The starting design is a nanobody (VHH) that sits against a helical surface of a Cthe-2314-like HEPN domain-containing protein from Pseudomonadota, gripping mainly with CDR2 and CDR3. The structures, and whether each change helps or hurts binding, come from computation and have not been checked by experiment.

Target (possibly one domain of the protein): MSRENASFHQLGVFVYSFQLVEREIEDIIVLLMNTDTEMVAILMSELDLSEKLKTVDVLLARFIDLRRGISEGYKAEFHKLVSRILKLCERRNDLVHSKYDTWQNIDGKLGLLRQNSKLRASKGLREELEEELLPEAFDGDVQSISDCLQELEKYRQRILGWHYDTDDADQRG

Starting nanobody: EVQLVESGGGVVQPGGSLRLSCVASRIISRLKIMAWYRQTPGNQRDWLATIFDDGTTFYADSVKGRFTVSRDNAKNTVYLQMNSLRPEDTALYYCRDYIRNYWGQGTLVTVSS

Predicted starting complex, target first:
Amino acid sequence: MSRENASFHQLGVFVYSFQLVEREIEDIIVLLMNTDTEMVAILMSELDLSEKLKTVDVLLARFIDLRRGISEGYKAEFHKLVSRILKLCERRNDLVHSKYDTWQNIDGKLGLLRQNSKLRASKGLREELEEELLPEAFDGDVQSISDCLQELEKYRQRILGWHYDTDDADQRG
Amino acid sequence: EVQLVESGGGVVQPGGSLRLSCVASRIISRLKIMAWYRQTPGNQRDWLATIFDDGTTFYADSVKGRFTVSRDNAKNTVYLQMNSLRPEDTALYYCRDYIRNYWGQGTLVTVSS
């Protein structure tokens, strides 16, 4: 049970991290709109994370367009970040819509058996997928979403700097 | 650069208690997801406990009820309170920052008579 519990914990960290992404996106929107958290919560209440991501992408672009001295490259960079997060949302959906059972490999290591059914692009073809997952199988997923969170935090700090007219270090590029 | 420094390890008798600390230096943003692991020689690191930034905690079955993870955000510090220690708890204890994937150098806990 302890290794099986560790596998679910790793999946849980990955899934939980999307709540962190969503909070970070909302915090960025608060800064871009120069408003309070309650107003943003009201405006965003019906949007899922992917819709919020597309919204913040456009809001940042407009924020930059209305200001002098901010490098044009930040818009393209942020758009790529949004695109990476959207792909991770697809990965999360794939993982959470799977069936999981406990499993022990031939070496006695405990993990999860992941089972998933998908329709393939070919018509009339349904594929059953089965994966044997040790806890480290999610390391790449956790690292990828964590990298995106760090990049989002850099943008939040950068936007704060643009607001306060303090040291334009974020614009030196 | 973030560095994690564990402390509070030592030698304790069975049934005793220790409190480990993990101080994150040079962190400007809050710690998001922090965890404790331990390792015995020749083995992989075992997950023990995780604490999220909202205060939610998770524990491995082997330590549930005996170990408590907590955090002090003002000090950028995460704690592991270890009670009812057993000889099998003897290990090198590590702190992990999940978002940055950083590990500390570890603090040694020895439980023996």

Numbering is sequential along each chain, not an antibody scheme. The nanobody's W47 and T50 meet target H9. Its F52, D53 and D54 gather around target Y16, with D53 also reaching target R23, while its I33 rests on target L20. In CDR3, Y98 spans both stretches of the site, and I99 and N101 contact the stretch from target Q143 to Q150. Every substitution is in the nanobody, and each variant is built on and compared with the incumbent, the leading design at that point.

F52->D replaces a CDR2 ring that lies against target Y16. Predicted binding is sharply reduced, and the variant cannot be placed reliably on the target. A short, charged aspartate probably cannot replace the ring's broad nonpolar surface.

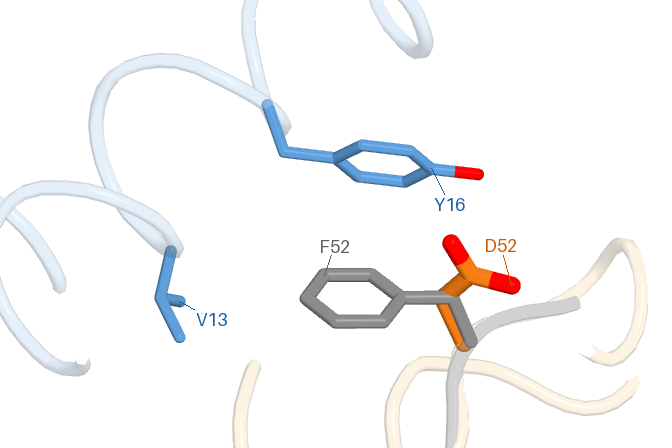
F52->D overlaid on the earlier design's pose near target V13 and Y16, with the old side chain gray, the new one orange and target residues blue. Here and below, any dashes link polar atoms that lie close in one sampled model; only those that persist from model to model count as bonds in the text.

T50->N changes a CDR2 threonine that both touches and hydrogen-bonds to target H9. It is predicted to destabilize the complex, and the pose becomes uncertain. Asparagine can also hydrogen-bond, but its longer reach and different shape may not suit the histidine.

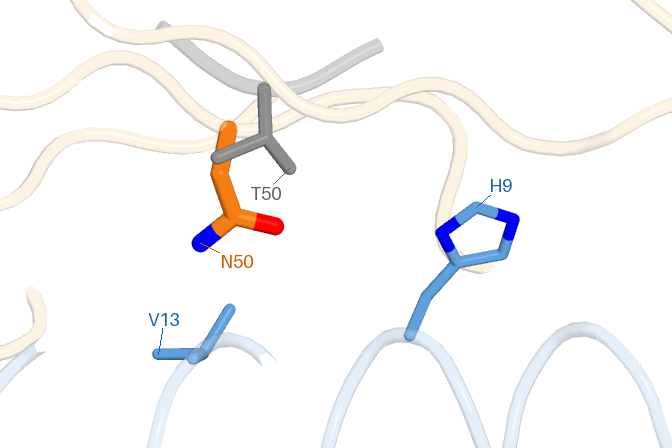
T50->N beside target H9 and V13.

R100->W/N101->P alters CDR3, where the arginine only grazes target Q150 and the asparagine hydrogen-bonds to target Q143. The pair is predicted to boost binding and becomes the incumbent. W100 lies across target Q150 and E153, while P101 gives up the hydrogen bond and just brushes target S146 and Q150. The nanobody's K32 also ends up near the like-charged target R23. The broad indole is the likelier source of the gain, though this variant alone cannot separate the two substitutions.

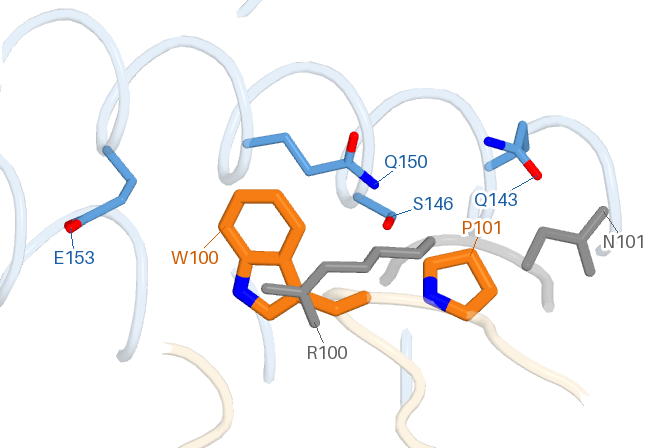
R100->W/N101->P with target Q143, S146, Q150 and E153.

L31->Y enlarges a CDR1 residue that has no consistent contact with the target. The variant scores far below the incumbent and has no dependable pose. The contacts do not explain this; perhaps the leucine helps shape the loop.

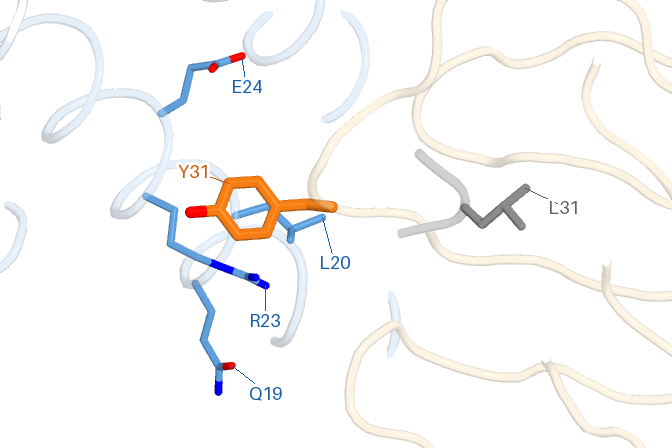
L31->Y overlaid on the earlier pose, near target Q19, L20, R23 and E24.

D54->T/Y98->P touches both main loops. D54 rests against target Y16 and shares a backbone hydrogen bond with it. Y98 covers target H9, V13 and V142, hydrogen-bonds to target Q10, and has a backbone hydrogen bond with target S146. The combination is predicted to be strongly deleterious, with no trustworthy binding mode. Proline removes both the ring and the backbone NH, a plausible cause, but the threonine may contribute too.

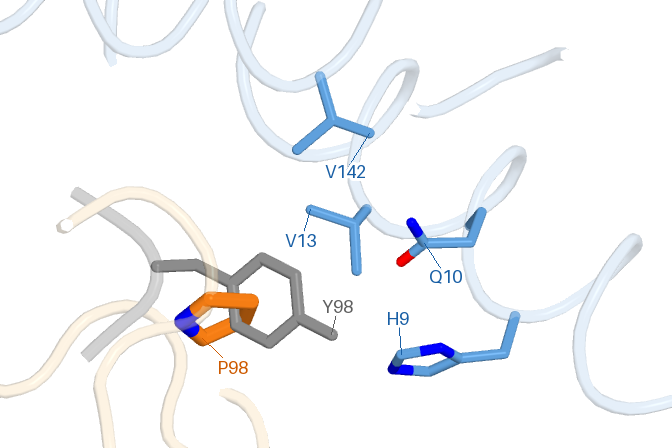
Y98->P overlaid on the earlier pose, with target H9, Q10, V13 and V142.

K32->Y/W100->R replaces a CDR1 lysine that touches target L20 near target R23, along with the tryptophan on target Q150 and E153. Predicted binding falls steeply. Y32 reaches target L20 and L149 and hydrogen-bonds to target E24, and the nanobody's S29 gains a hydrogen bond to target E153. However, R100 keeps only target Q150, and the nanobody's W47, F52 and Y98 lose touch with target A6, V13 and V142, respectively. The binder seems to shift, gaining at one edge while loosening elsewhere, and either substitution could be responsible.

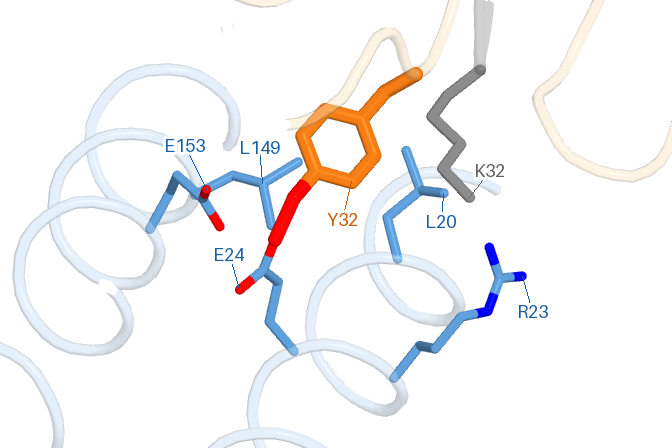
K32->Y with target L20, R23, E24, L149 and E153.

D54->E/I99->L makes two chemically conservative swaps. D54 sits on target Y16, while I99 nestles against target L20 and L149 and has backbone hydrogen bonds with target S146 and Q150. Together they are predicted to diminish binding greatly, leaving the pose unresolved. A longer acid or a differently branched side chain could each spoil a close fit.

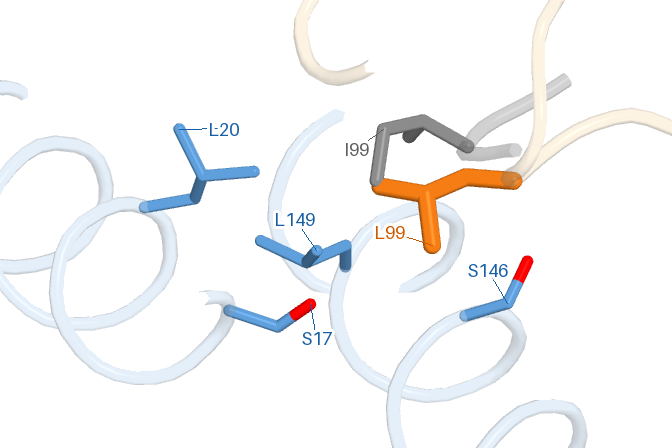
I99->L among target S17, L20, S146 and L149.

D53->Y removes an aspartate that contacts and hydrogen-bonds to target Y16 and forms a salt bridge with target R23. This is predicted to destabilize the complex severely, and no convincing pose emerges. Tyrosine cannot supply the negative charge that pairs with the arginine, and its bulk may add to the problem.

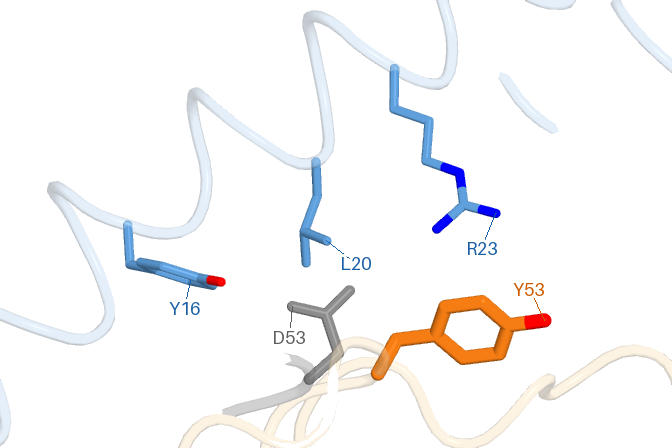
D53->Y beside target Y16, L20 and R23.

T50->I returns to the threonine that hydrogen-bonds to target H9. It scores well below the incumbent, again without a reliable placement. Isoleucine keeps the branching but loses the hydroxyl, whereas asparagine kept polarity but changed the shape. Taken together, they suggest this spot needs both small size and a well-placed hydroxyl.

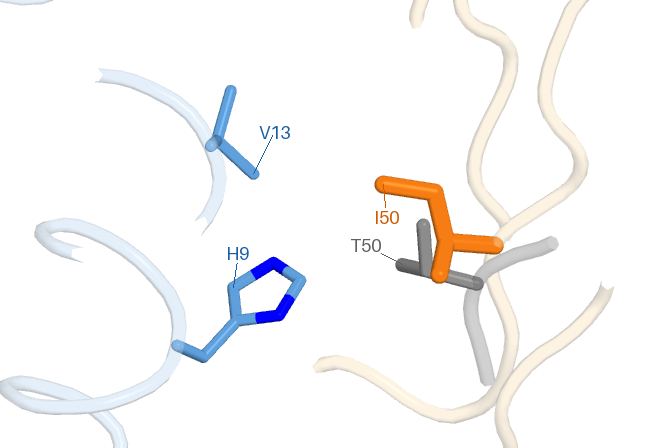
T50->I beside target H9 and V13.

I33->S shrinks a CDR1 side chain that lies against target V13, Y16 and L20. Predicted binding is greatly reduced, and the docking is uncertain. A small polar serine would likely leave this hydrophobic patch poorly covered.

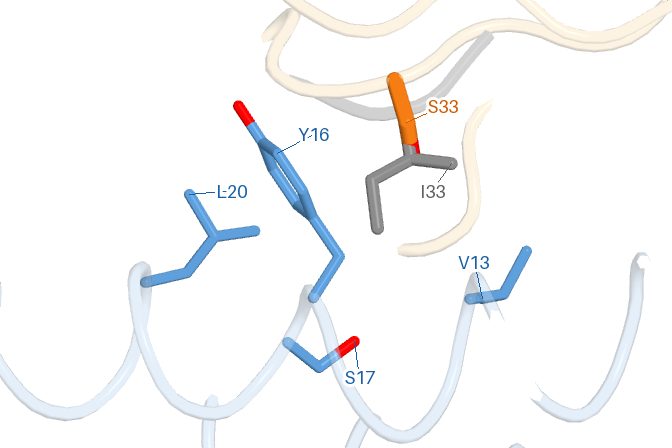
I33->S overlaid on the earlier pose, facing target V13, Y16, S17 and L20.

P101->N puts the original residue back in place of a proline that only skims target S146 and Q150. The reversal is predicted to be beneficial and is carried forward. N101 recovers its hydrogen bond to target Q143, amide pairing with amide. The new incumbent differs from the start only by R100->W, so the tryptophan accounts for the earlier gain, which came despite the proline.

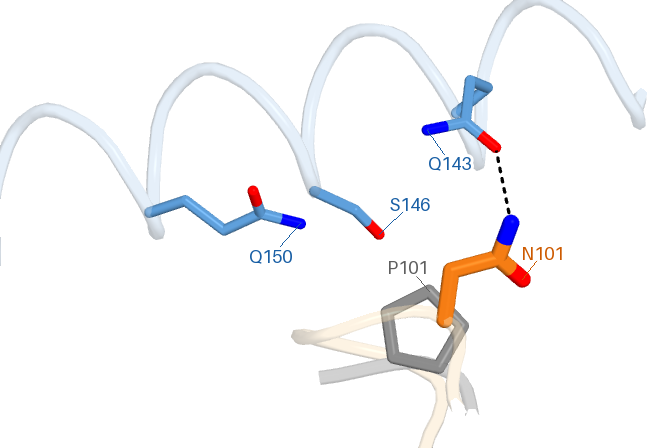
P101->N with target Q143, S146 and Q150.

W100->L trades the indole on target Q150 and E153 for a smaller hydrophobic group. The predicted result is a large loss of binding. L100 hardly reaches target Q150 and loses target E153, and the bond between the nanobody's D54 and target Y16 changes from a backbone to a side-chain hydrogen bond. Hydrophobicity alone appears insufficient; a wide, flat ring probably covers these long polar side chains better.

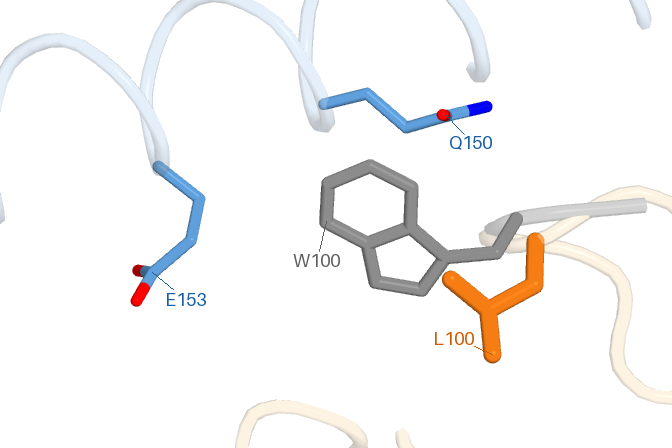
W100->L with target Q150 and E153.

T50->D/Y98->D places acids at two positions that touch target H9, one of them also the ring that reaches target Q10, V13 and V142. It is predicted to be highly deleterious, and the nanobody finds no credible pose. Stripping away the ring and burying charge near valines could both be costly, though the two substitutions cannot be weighed separately.

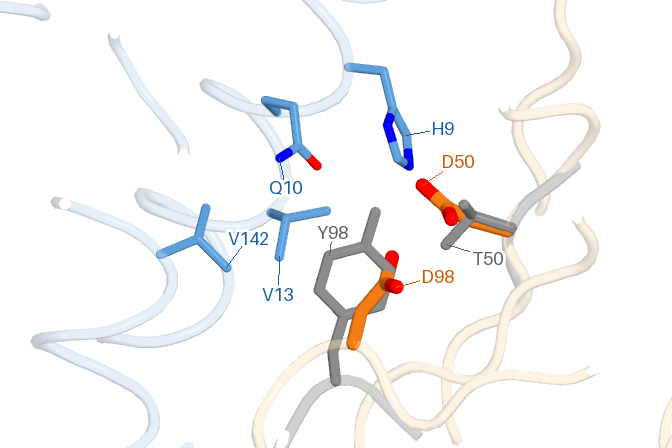
T50->D/Y98->D overlaid on the earlier pose, with target H9, Q10, V13 and V142.

D54->G/W100->Y removes the side chain resting on target Y16 and puts a smaller aromatic in place of the one spanning target Q150 and E153. This variant scores far below the incumbent. G54 retains only a faint contact with target Y16, and Y100 touches target Q150 but not E153. Both sites lose coverage, so either or both may explain the drop.

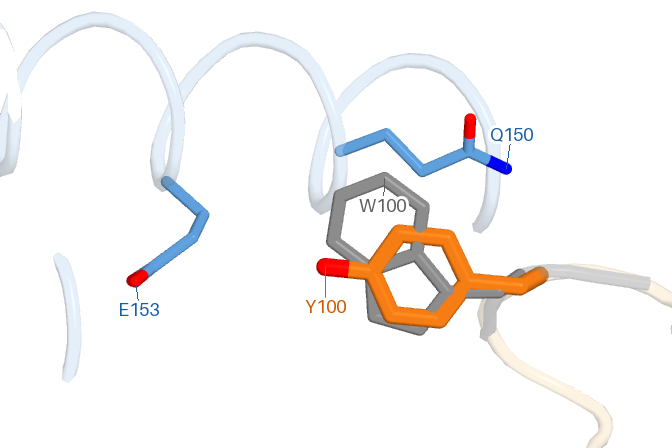
W100->Y with target Q150 and E153.

F52->Y/F58->R changes two CDR2 phenylalanines, the first against target V13 and Y16 and the second against target H9. Predicted binding is improved, and this becomes the incumbent. Y52 keeps the same partners, while R58 only brushes target H9. The contacts offer no clear reason for the gain, and neither substitution can claim it alone. Unlike aspartate, though, tyrosine preserves the ring at position 52.

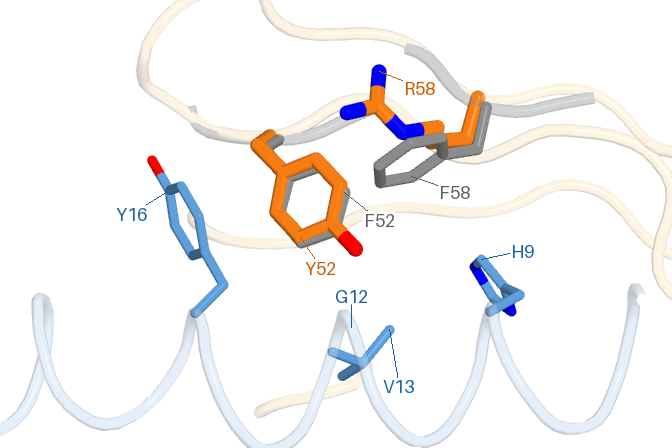
F52->Y/F58->R with target H9, G12, V13 and Y16.

R58->M replaces that lightly touching arginine with an uncharged, flexible side chain. Predicted binding is essentially unchanged, so the incumbent keeps R58. M58 makes no lasting contact with the target, which suggests that neither the arginine's charge nor its slight contact with target H9 matters much.

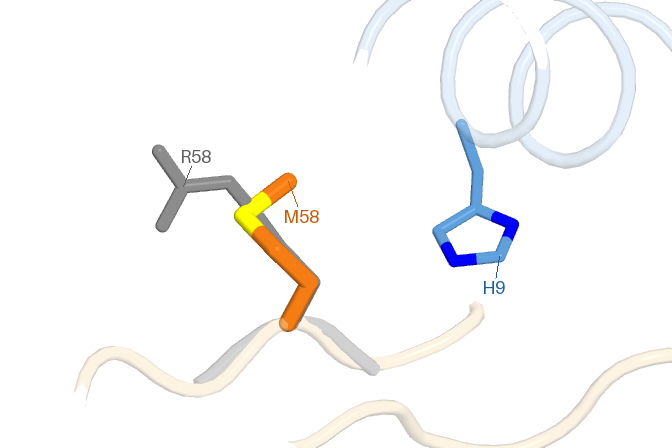
R58->M near target H9.

The best design overall carries F52->Y/F58->R/R100->W. It is predicted to bind far better than the start, and its interface is modelled with confidence.

Final nanobody: EVQLVESGGGVVQPGGSLRLSCVASRIISRLKIMAWYRQTPGNQRDWLATIYDDGTTRYADSVKGRFTVSRDNAKNTVYLQMNSLRPEDTALYYCRDYIWNYWGQGTLVTVSS

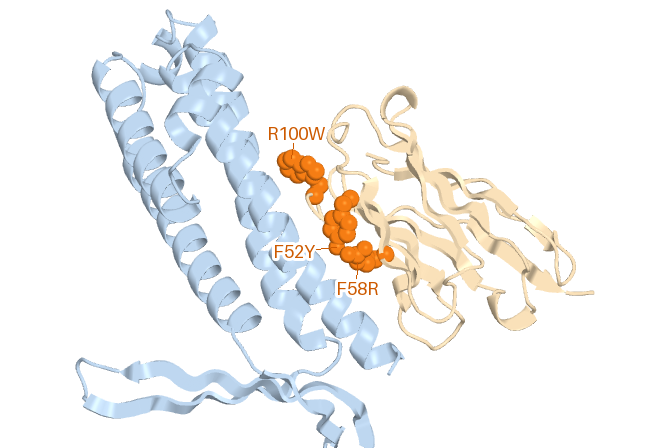
The whole final complex, with the target pale blue, the nanobody pale orange and the side chains that differ from the start as orange spheres.

For this target, the predictions favor a hydrophobic center surrounded by specific polar contacts. The patch formed by target V13, Y16 and L20 suits the nanobody's I33 and an aromatic at position 52. At its edges, keep D53 for target R23 and Y16, T50 alongside W47 for target H9, and N101 for target Q143. The clearest gain comes from W100, lying across target Q150 and E153. D54 on target Y16, Y98 on target Q10, V13 and V142, and I99 on target L149 and Q150 also look worth keeping, although they were changed only in pairs. Position 58 accepts arginine or methionine about equally.

The predictions argue against small polar or charged residues over the hydrophobic patch, losing the acid at 53, asparagine or isoleucine at 50, a smaller side chain at 100, and proline at 101. They also disfavor tyrosine at 31, a reminder that a position without steady target contacts is not necessarily free to change.